Scientist: The target is a YdhG-like domain-containing protein from a Chloroflexota bacterium. Its site combines a face of strands with nearby helices and loops, and the binder is a nanobody.

Target sequence: MAPTARRRTATTVATYIAALPADQARSLRRLRDTILATAPGGVTEVSYGVPGIRFPNGGRVHFGSRRGGLSLYAGHVSALFAHELTGFTIAGTTIHFTPDHELPIALIKRITRAVLARADERAATAKKRR

Starting nanobody: QVQLVESGGGLVQAGGSLRLSCTASGRTSRLVETAWFRQAPGKERDRVSAIEGEKGTTWYHDSVKGRFTISRDNAKNTVYLQMNSLKPEDTAVYYCAAFFETPRFGGFLTLYWGQGTQVTVSS

The predicted pose of the binder on its target:
């Protein structure tokens, strides 16, 4: 077998996750799968070296490992969930969590829908500026 | 941009020793963790050992505890894996991987891989 498997390991969300410790990998797969189930048509991608999902309407999220845990970047919609995120640290528009203290599934779904709704609003506004 | 170069692989008899090196070059600030992985023929790439953080906290897979030692020399941007009491089961391509903190999106880790170095342990 040739060593042609010098694929860029951080070029996909799947290969990024596979390089993490098992608990982190499992937690990020849970997050990814919940988002994709909530928003069919989302496409995983790595941009700026960070895993994410891009949606057909232009919305996107990012997620990955960080010092001390894991993170979900959901943009400005994160502020809408401040009361539901009391047990989590928020740094600007990025929500921090750990494999031992994960975001509830229902909350992930609502955040995902909010990201989609925001992207729809932005697309509608862009059309009207014409 | 970061490059990782492994060295120190080779052929050794069972019971022998090898020392692997992983040297990082380029923009090496914000390096958080260096880890060694190995991939044996027909198997998936497995995490072997890691060294992380400013204090140099180490981790070892159970199959190598007591035989392998990870260490680093920050002045040389180099991480070492000392492999003692080698067994034929340790035969694999060994890869180093490095996680760097990016300031984007509040500080995510990004991952870089080296090209690998072959270790072969004969009976």
């Amino acid at each position: 077998m040739a060593p042609t498997a010098r694929r860029r390991t951080a070029t996909t969300v799947a290969t990024y996750i596979a390089a993490l410790p098992a608990d982190q990998a499992r937690s990020l797969r849970r997050l990814r799968d919940t988002i994709l189930a909530t928003a069919p048509g989302g496409v995983t991608e790595v941009s700026y070296g960070v895993p994410g999902i891009r949606f057909p309407n232009g919305g996107r999220v990012h997620f990955g490992s960080r010092r001390g845990g894991l993170s979900l970047y959901a943009g400005h919609v994160s502020a809408l969930f401040a009361h539901e995120l009391t047990g989590f640290t928020i740094a600007g528009t990025t929500i921090h969590f750990t494999p031992d203290h994960e975001l509830p599934i229902a909350l992930i779904k609502r955040i995902t829908r909010a990201v989609l709704a925001r992207a729809d609003e932005r697309a509608a506004t862009a059309k009207k500026r014409r | 941009q970061v490059q990782l170069v492994e060295s120190g692989g080779g052929l050794v008899q069972a019971g022998g020793s090898l020392r692997l090196s992983c040297t990082a070059s380029g923009r090496t600030s914000r390096l958080v963790e260096t880890a060694w992985f190995r991939q044996a023929p027909g198997k998936e790439r497995d995490r072997v050992s890691a060294i992380e953080g400013e204090k140099g906290t180490t981790w070892y897979h159970d199959s190598v505890k007591g035989r392998f030692t990870i260490s680093r020399d920050n002045a040389k941007n180099t991480v070492y894996l000392q492999m003692n009491s080698l067994k034929p089961e340790d035969t694999a391509v060994y890869y180093c991987a490095a996680f760097f903190e990016t300031p984007r999106f509040g500080g995510f880790l990004t991952l870089y891989w080296g090209q690998g170095t072959q270790v072969t342990v004969s009976s």

Colleague: All structures and binding outcomes here are computed predictions, not measurements. Numbering runs sequentially along each chain, and each candidate is compared with the parent sequence, the best design so far.

Scientist: In the binder's CDR3, F108 lies against target strand residues V50, H62, F63, G64, S71, Y73 and T94. What does F108A do?

Colleague: The modelled interaction is about unchanged, and the parent sequence stays. Alanine reaches only target V50, and binder F105 loses its backbone hydrogen bond to T94. The contacts don't explain why this costs so little.

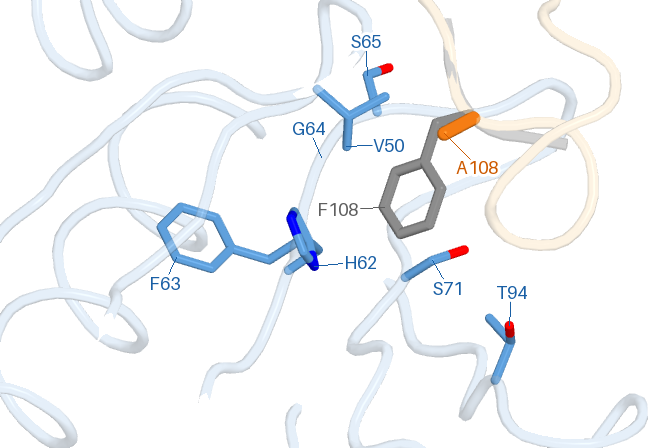
F108A beside target V50, H62 and F63, with the old side chain gray, the new one orange and target residues blue. Throughout, dashed lines are the polar contacts of just the one model drawn; some don't hold up in repeat predictions, and the text doesn't count them.

Scientist: And F108P, on that same strand face?

Colleague: It is expected to hurt greatly, leaving no reliable pose. Since alanine is tolerated, proline's backbone constraint is a likelier cause than loss of the aromatic ring.

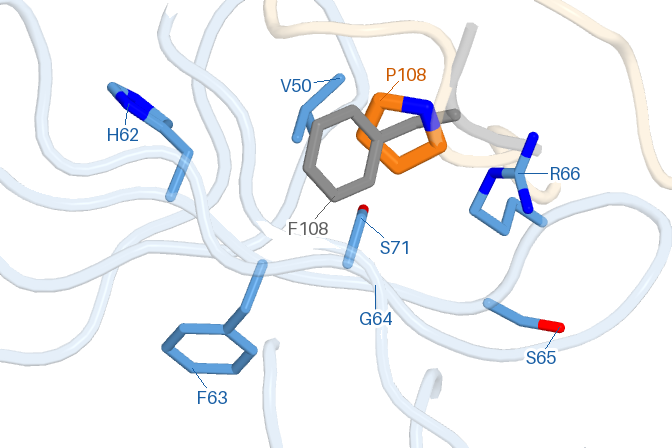
F108P near target V50, G64 and S65.

Scientist: Binder L109, next door, touches target S65 and R66, and its backbone hydrogen-bonds to Y16 and S65. What about F108T+L109Y?

Colleague: This candidate underperforms badly in silico and cannot be placed with confidence. Branched threonine or bulky tyrosine might distort the loop, but their effects can't be separated.

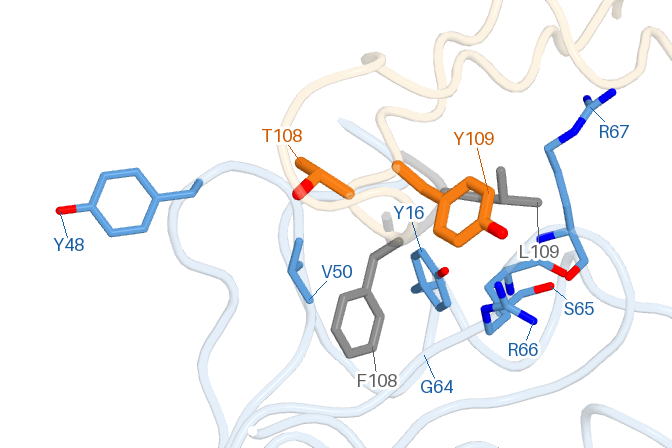
F108T+L109Y laid onto the parent's pose, near target Y16, V50, S65 and R66.

Scientist: What if F108W puts a larger ring against the strands?

Colleague: That is predicted to destabilize the complex severely, and no dependable pose emerges. The space may be too tight for tryptophan.

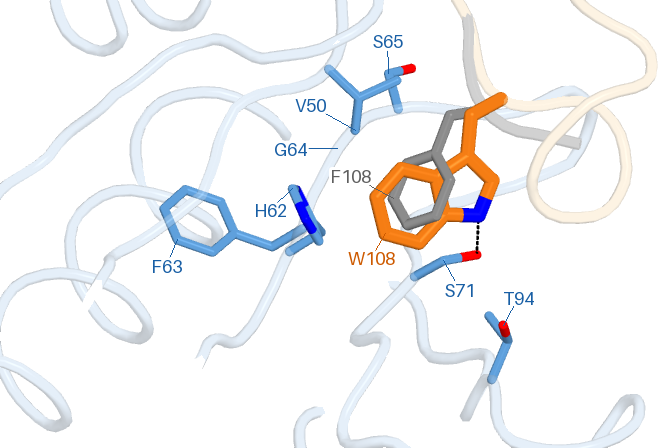
F108W near target V50, H62 and S71.

Scientist: Elsewhere in CDR3, T102 grazes target V50, R104 rests on target Y48, and G106 brushes target T94. How does T102N+R104Y+G106S fare?

Colleague: It outperforms by a wide margin in silico and becomes the parent sequence. N102 hydrogen-bonds to the backbone of target Y48, Y104 has no lasting contact, and S106 still brushes T94. Binder R47 gains a hydrogen bond to target A19's backbone, binder R30 meets the like-charged target R67, and binder F105 loses its Y48 and T94 interactions. The asparagine's bond plausibly contributes, though no replacement is isolated here.

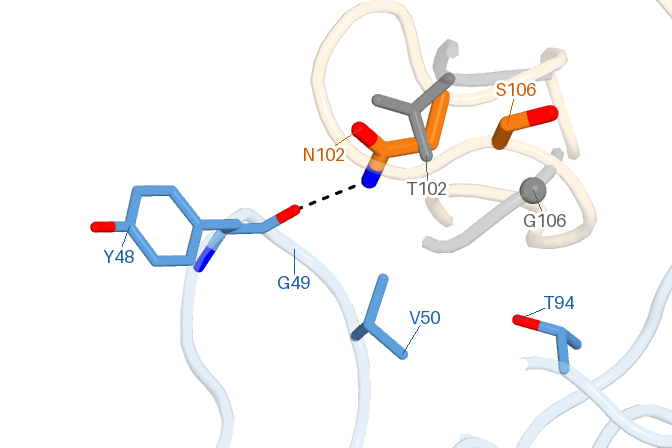
T102N and G106S with target Y48, G49, V50 and T94.

Scientist: So R30 in CDR1 now sits against target R67, while F108 still covers the strands. What does R30F+F108Y give?

Colleague: The modelled interaction gets far weaker, with no trustworthy pose. Removing a repulsion sounds favorable, but tyrosine's hydroxyl may fit poorly against the strands. Either replacement could be responsible.

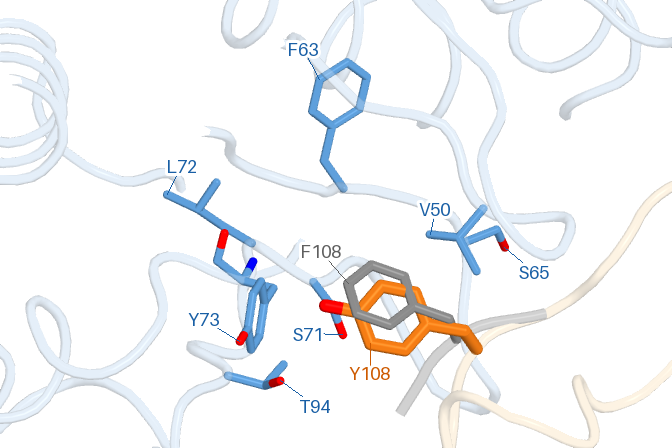
F108Y near target V50, S71 and Y73.

Scientist: Binder T34 in CDR1 has no steady contact, S106 skims target T94, and F108 is on the strands. What about T34V+S106P+F108L?

Colleague: It is expected to hurt. V34 remains out of contact and P106 still skims T94. L108 keeps target V50, F63, G64 and S71 but misses H62, Y73 and T94. Nearby CDR3 residues gain packing, while binder E101 loses a salt bridge to target R67. Given alanine's tolerance at 108, a shifted loop may matter more than the missing ring.

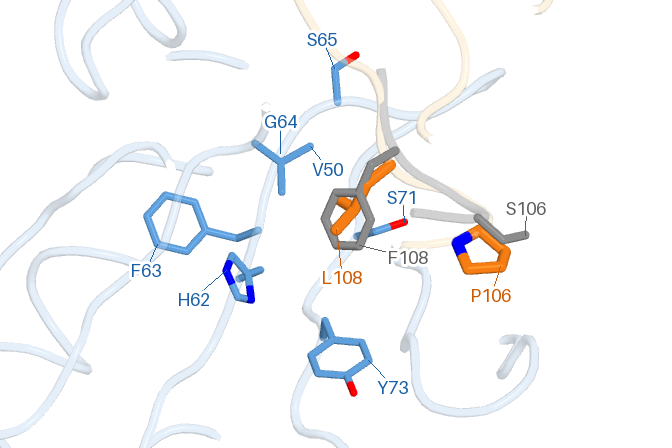
F108L and S106P with target V50, F63, G64 and S71.

Scientist: F100 in CDR3 makes no persistent target contact. What happens with F100A?

Colleague: It is predicted to stabilize the complex and is carried forward. A100 makes no steady contact either, but binder T110 gains a hydrogen bond to target G49's backbone. Target R67 loses both its like-charged neighbor, binder R30, and a salt bridge with binder E54. The smaller side chain perhaps lets CDR3 settle better.

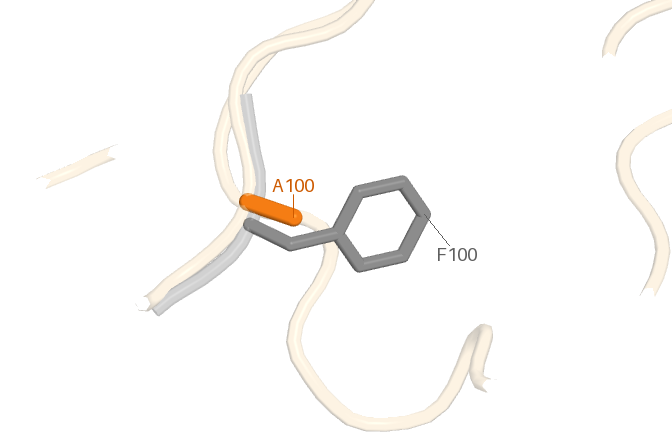
F100A, with no target residue close enough to draw.

Scientist: Binder R30 is now off the target, N102 bonds to target Y48's backbone, and T110 touches and bonds to target G49. How does R30S+N102P+T110A do?

Colleague: It underperforms heavily in silico. S30 stays clear, P102 touches target V50, and A110 still touches G49, but the hydrogen bonds are gone. Binder residues 103 to 105 gain packing on Y48, while binder R47 and F99 lose some elsewhere. The missing bonds are a likely cause, although the replacements come together.

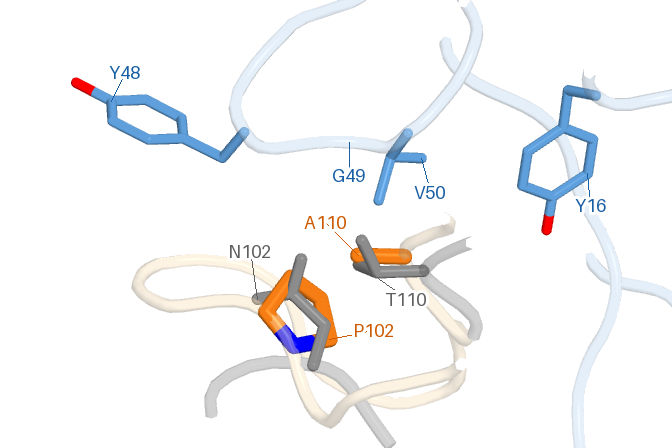
T110A and N102P with target Y48, G49 and V50.

Scientist: G53 in CDR2 has no regular contact, and binder L109 lies against target S65 and R66, with backbone bonds to Y16 and S65. What about G53W+L109N?

Colleague: The modelled interaction gets stronger, making this the parent sequence. N109 keeps those contacts and adds a side-chain hydrogen bond to S65, and binder E54 regains its salt bridge with target R67. An amide probably suits this polar spot. W53 has no steady contact, but could help by positioning neighboring E54.

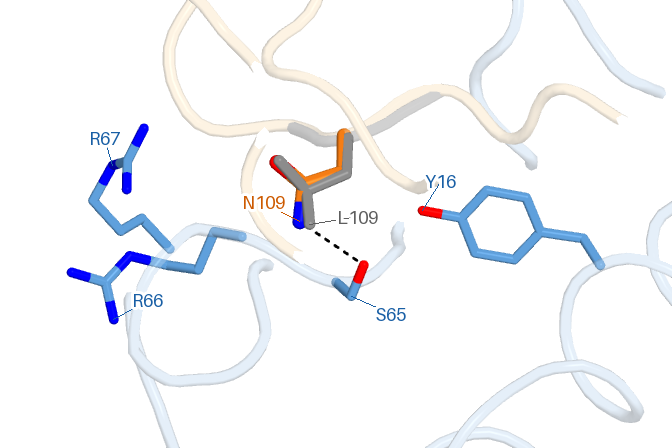
L109N with target Y16, S65, R66 and R67.

Scientist: E101 in CDR3 also forms a salt bridge with target R67. With F108 on the strands as before, what does E101W+F108Y do?

Colleague: It is predicted to destabilize the complex greatly, and its placement is uncertain. Tryptophan cannot form that salt bridge. Both candidates containing Y108 fare badly, which casts suspicion on tyrosine without isolating it.

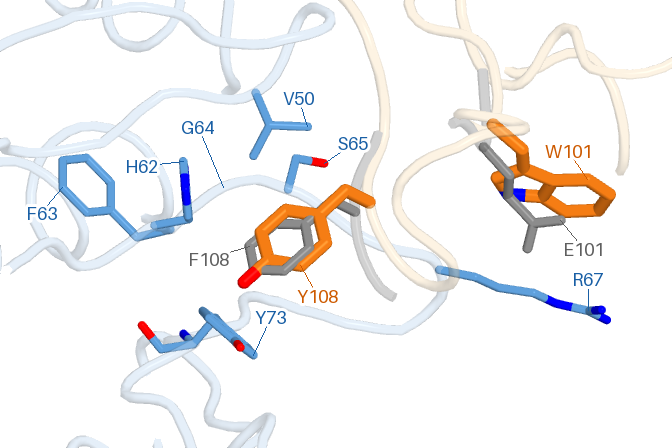
F108Y and E101W with target V50, H62, R67 and Y73.

Scientist: Target R67 also touches V32 in CDR1 and pairs with E54 in CDR2. What about shortening both, with V32A+E54D?

Colleague: That is expected to hurt. D54 keeps the salt bridge, but A32 loses steady contact. Lost packing against the arginine may be the cost, though the shorter acid could contribute.

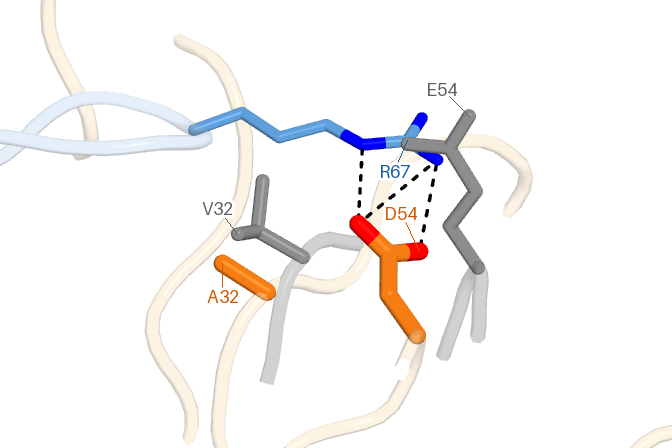
E54D and V32A beside target R67.

Scientist: L111 in CDR3 rests on Y16 and A19 of a target helix. How does L111N fare?

Colleague: The modelled interaction gets weaker. N111 only grazes target T9, A10, Y16 and A19, and binder F99 loses contact with Y16. This patch seems to prefer a hydrophobic partner.

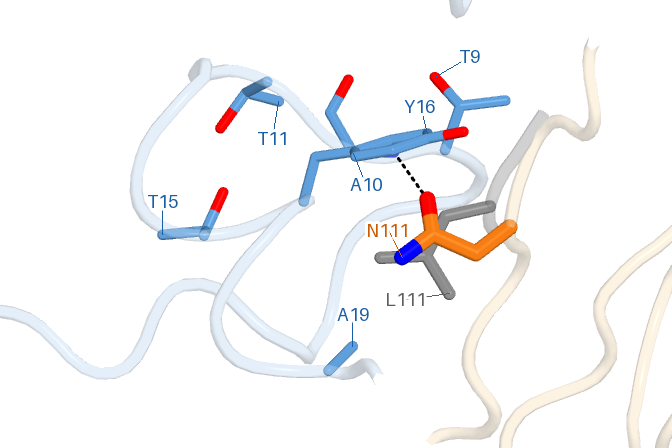
L111N near target T9, A10, Y16 and A19.

Scientist: Binder N102 still hydrogen-bonds to target Y48's backbone. What does N102P do alone?

Colleague: It underperforms sharply in silico. P102 has no stable contact, binder F105 leaves target H62 and Y73, and binder T110 loses its bond to G49. Proline both removes the amide and constrains the backbone, so either effect may unsettle the loop.

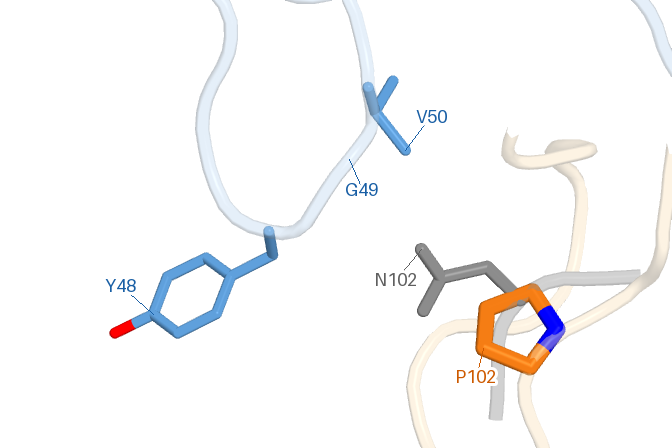
N102P with target Y48, G49 and V50.

Scientist: Binder R30 just brushes target R67, V32 lies against it, and F105 covers target V50, H62 and Y73. What about R30K+V32I+F105E?

Colleague: It is predicted to destabilize the complex. K30 has no lasting contact, I32 hardly reaches R67, and E105 retains only V50. A carboxylate is probably a poor substitute for a ring on this partly aromatic surface, though the CDR1 replacements may share the blame.

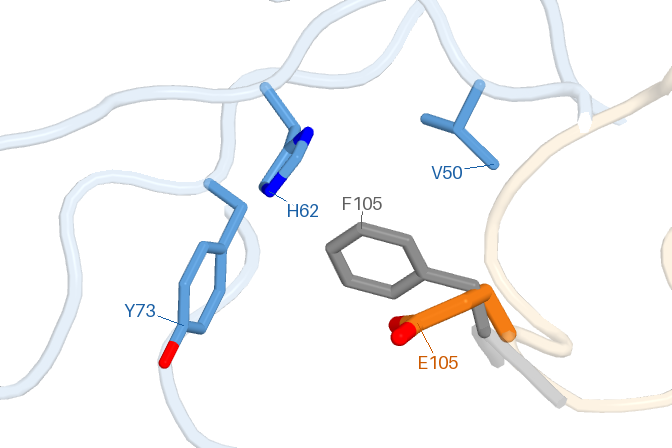
F105E with target V50, H62 and Y73.

Scientist: Which design comes out best overall?

Colleague: The one carrying G53W+F100A+T102N+R104Y+G106S+L109N. It far outperforms the starting nanobody in silico, and its interface is predicted with confidence.

Final nanobody: QVQLVESGGGLVQAGGSLRLSCTASGRTSRLVETAWFRQAPGKERDRVSAIEWEKGTTWYHDSVKGRFTISRDNAKNTVYLQMNSLKPEDTAVYYCAAFAENPYFSGFNTLYWGQGTQVTVSS

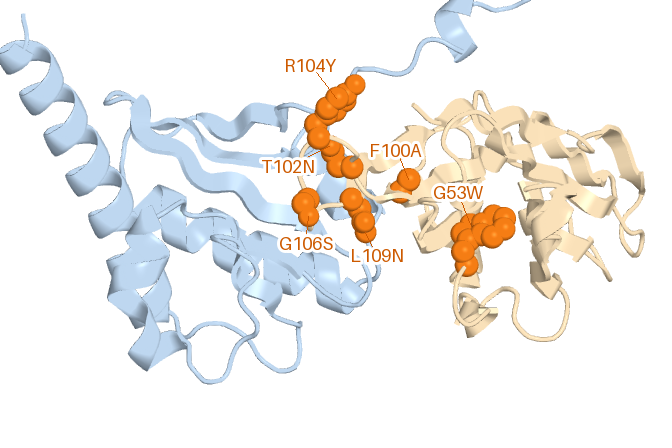
The final complex, with the target pale blue, the binder pale orange and side chains that differ from the start as orange spheres.

Scientist: What does this target want from a binder?

Colleague: The predictions favor an interface led by CDR3, with F105 and F108 on the target's strands. Alanine is tolerated at 108, whereas proline and tryptophan are not, and tyrosine, threonine and leucine appear there only in losing combinations. The target helix around Y16 and A19 suits hydrophobic partners: binder F99 and L111, supported by framework F37 and W113.

Polar side chains are favored where they have a specific partner: binder N102 and T110 for the backbone of target Y48 and G49, and binder N109 for target S65. Target R67 pairs with the binder's acidic E54 and E101, with V32 alongside. At binder position 100, alanine is preferred to phenylalanine despite making no steady contact.

The predictions argue against proline at 102 and asparagine at 111. Less certainly, because the evidence comes from combined replacements, they also discourage glutamate at 105, shrinking V32, and giving up the acid at 101 or the hydroxyl at 110.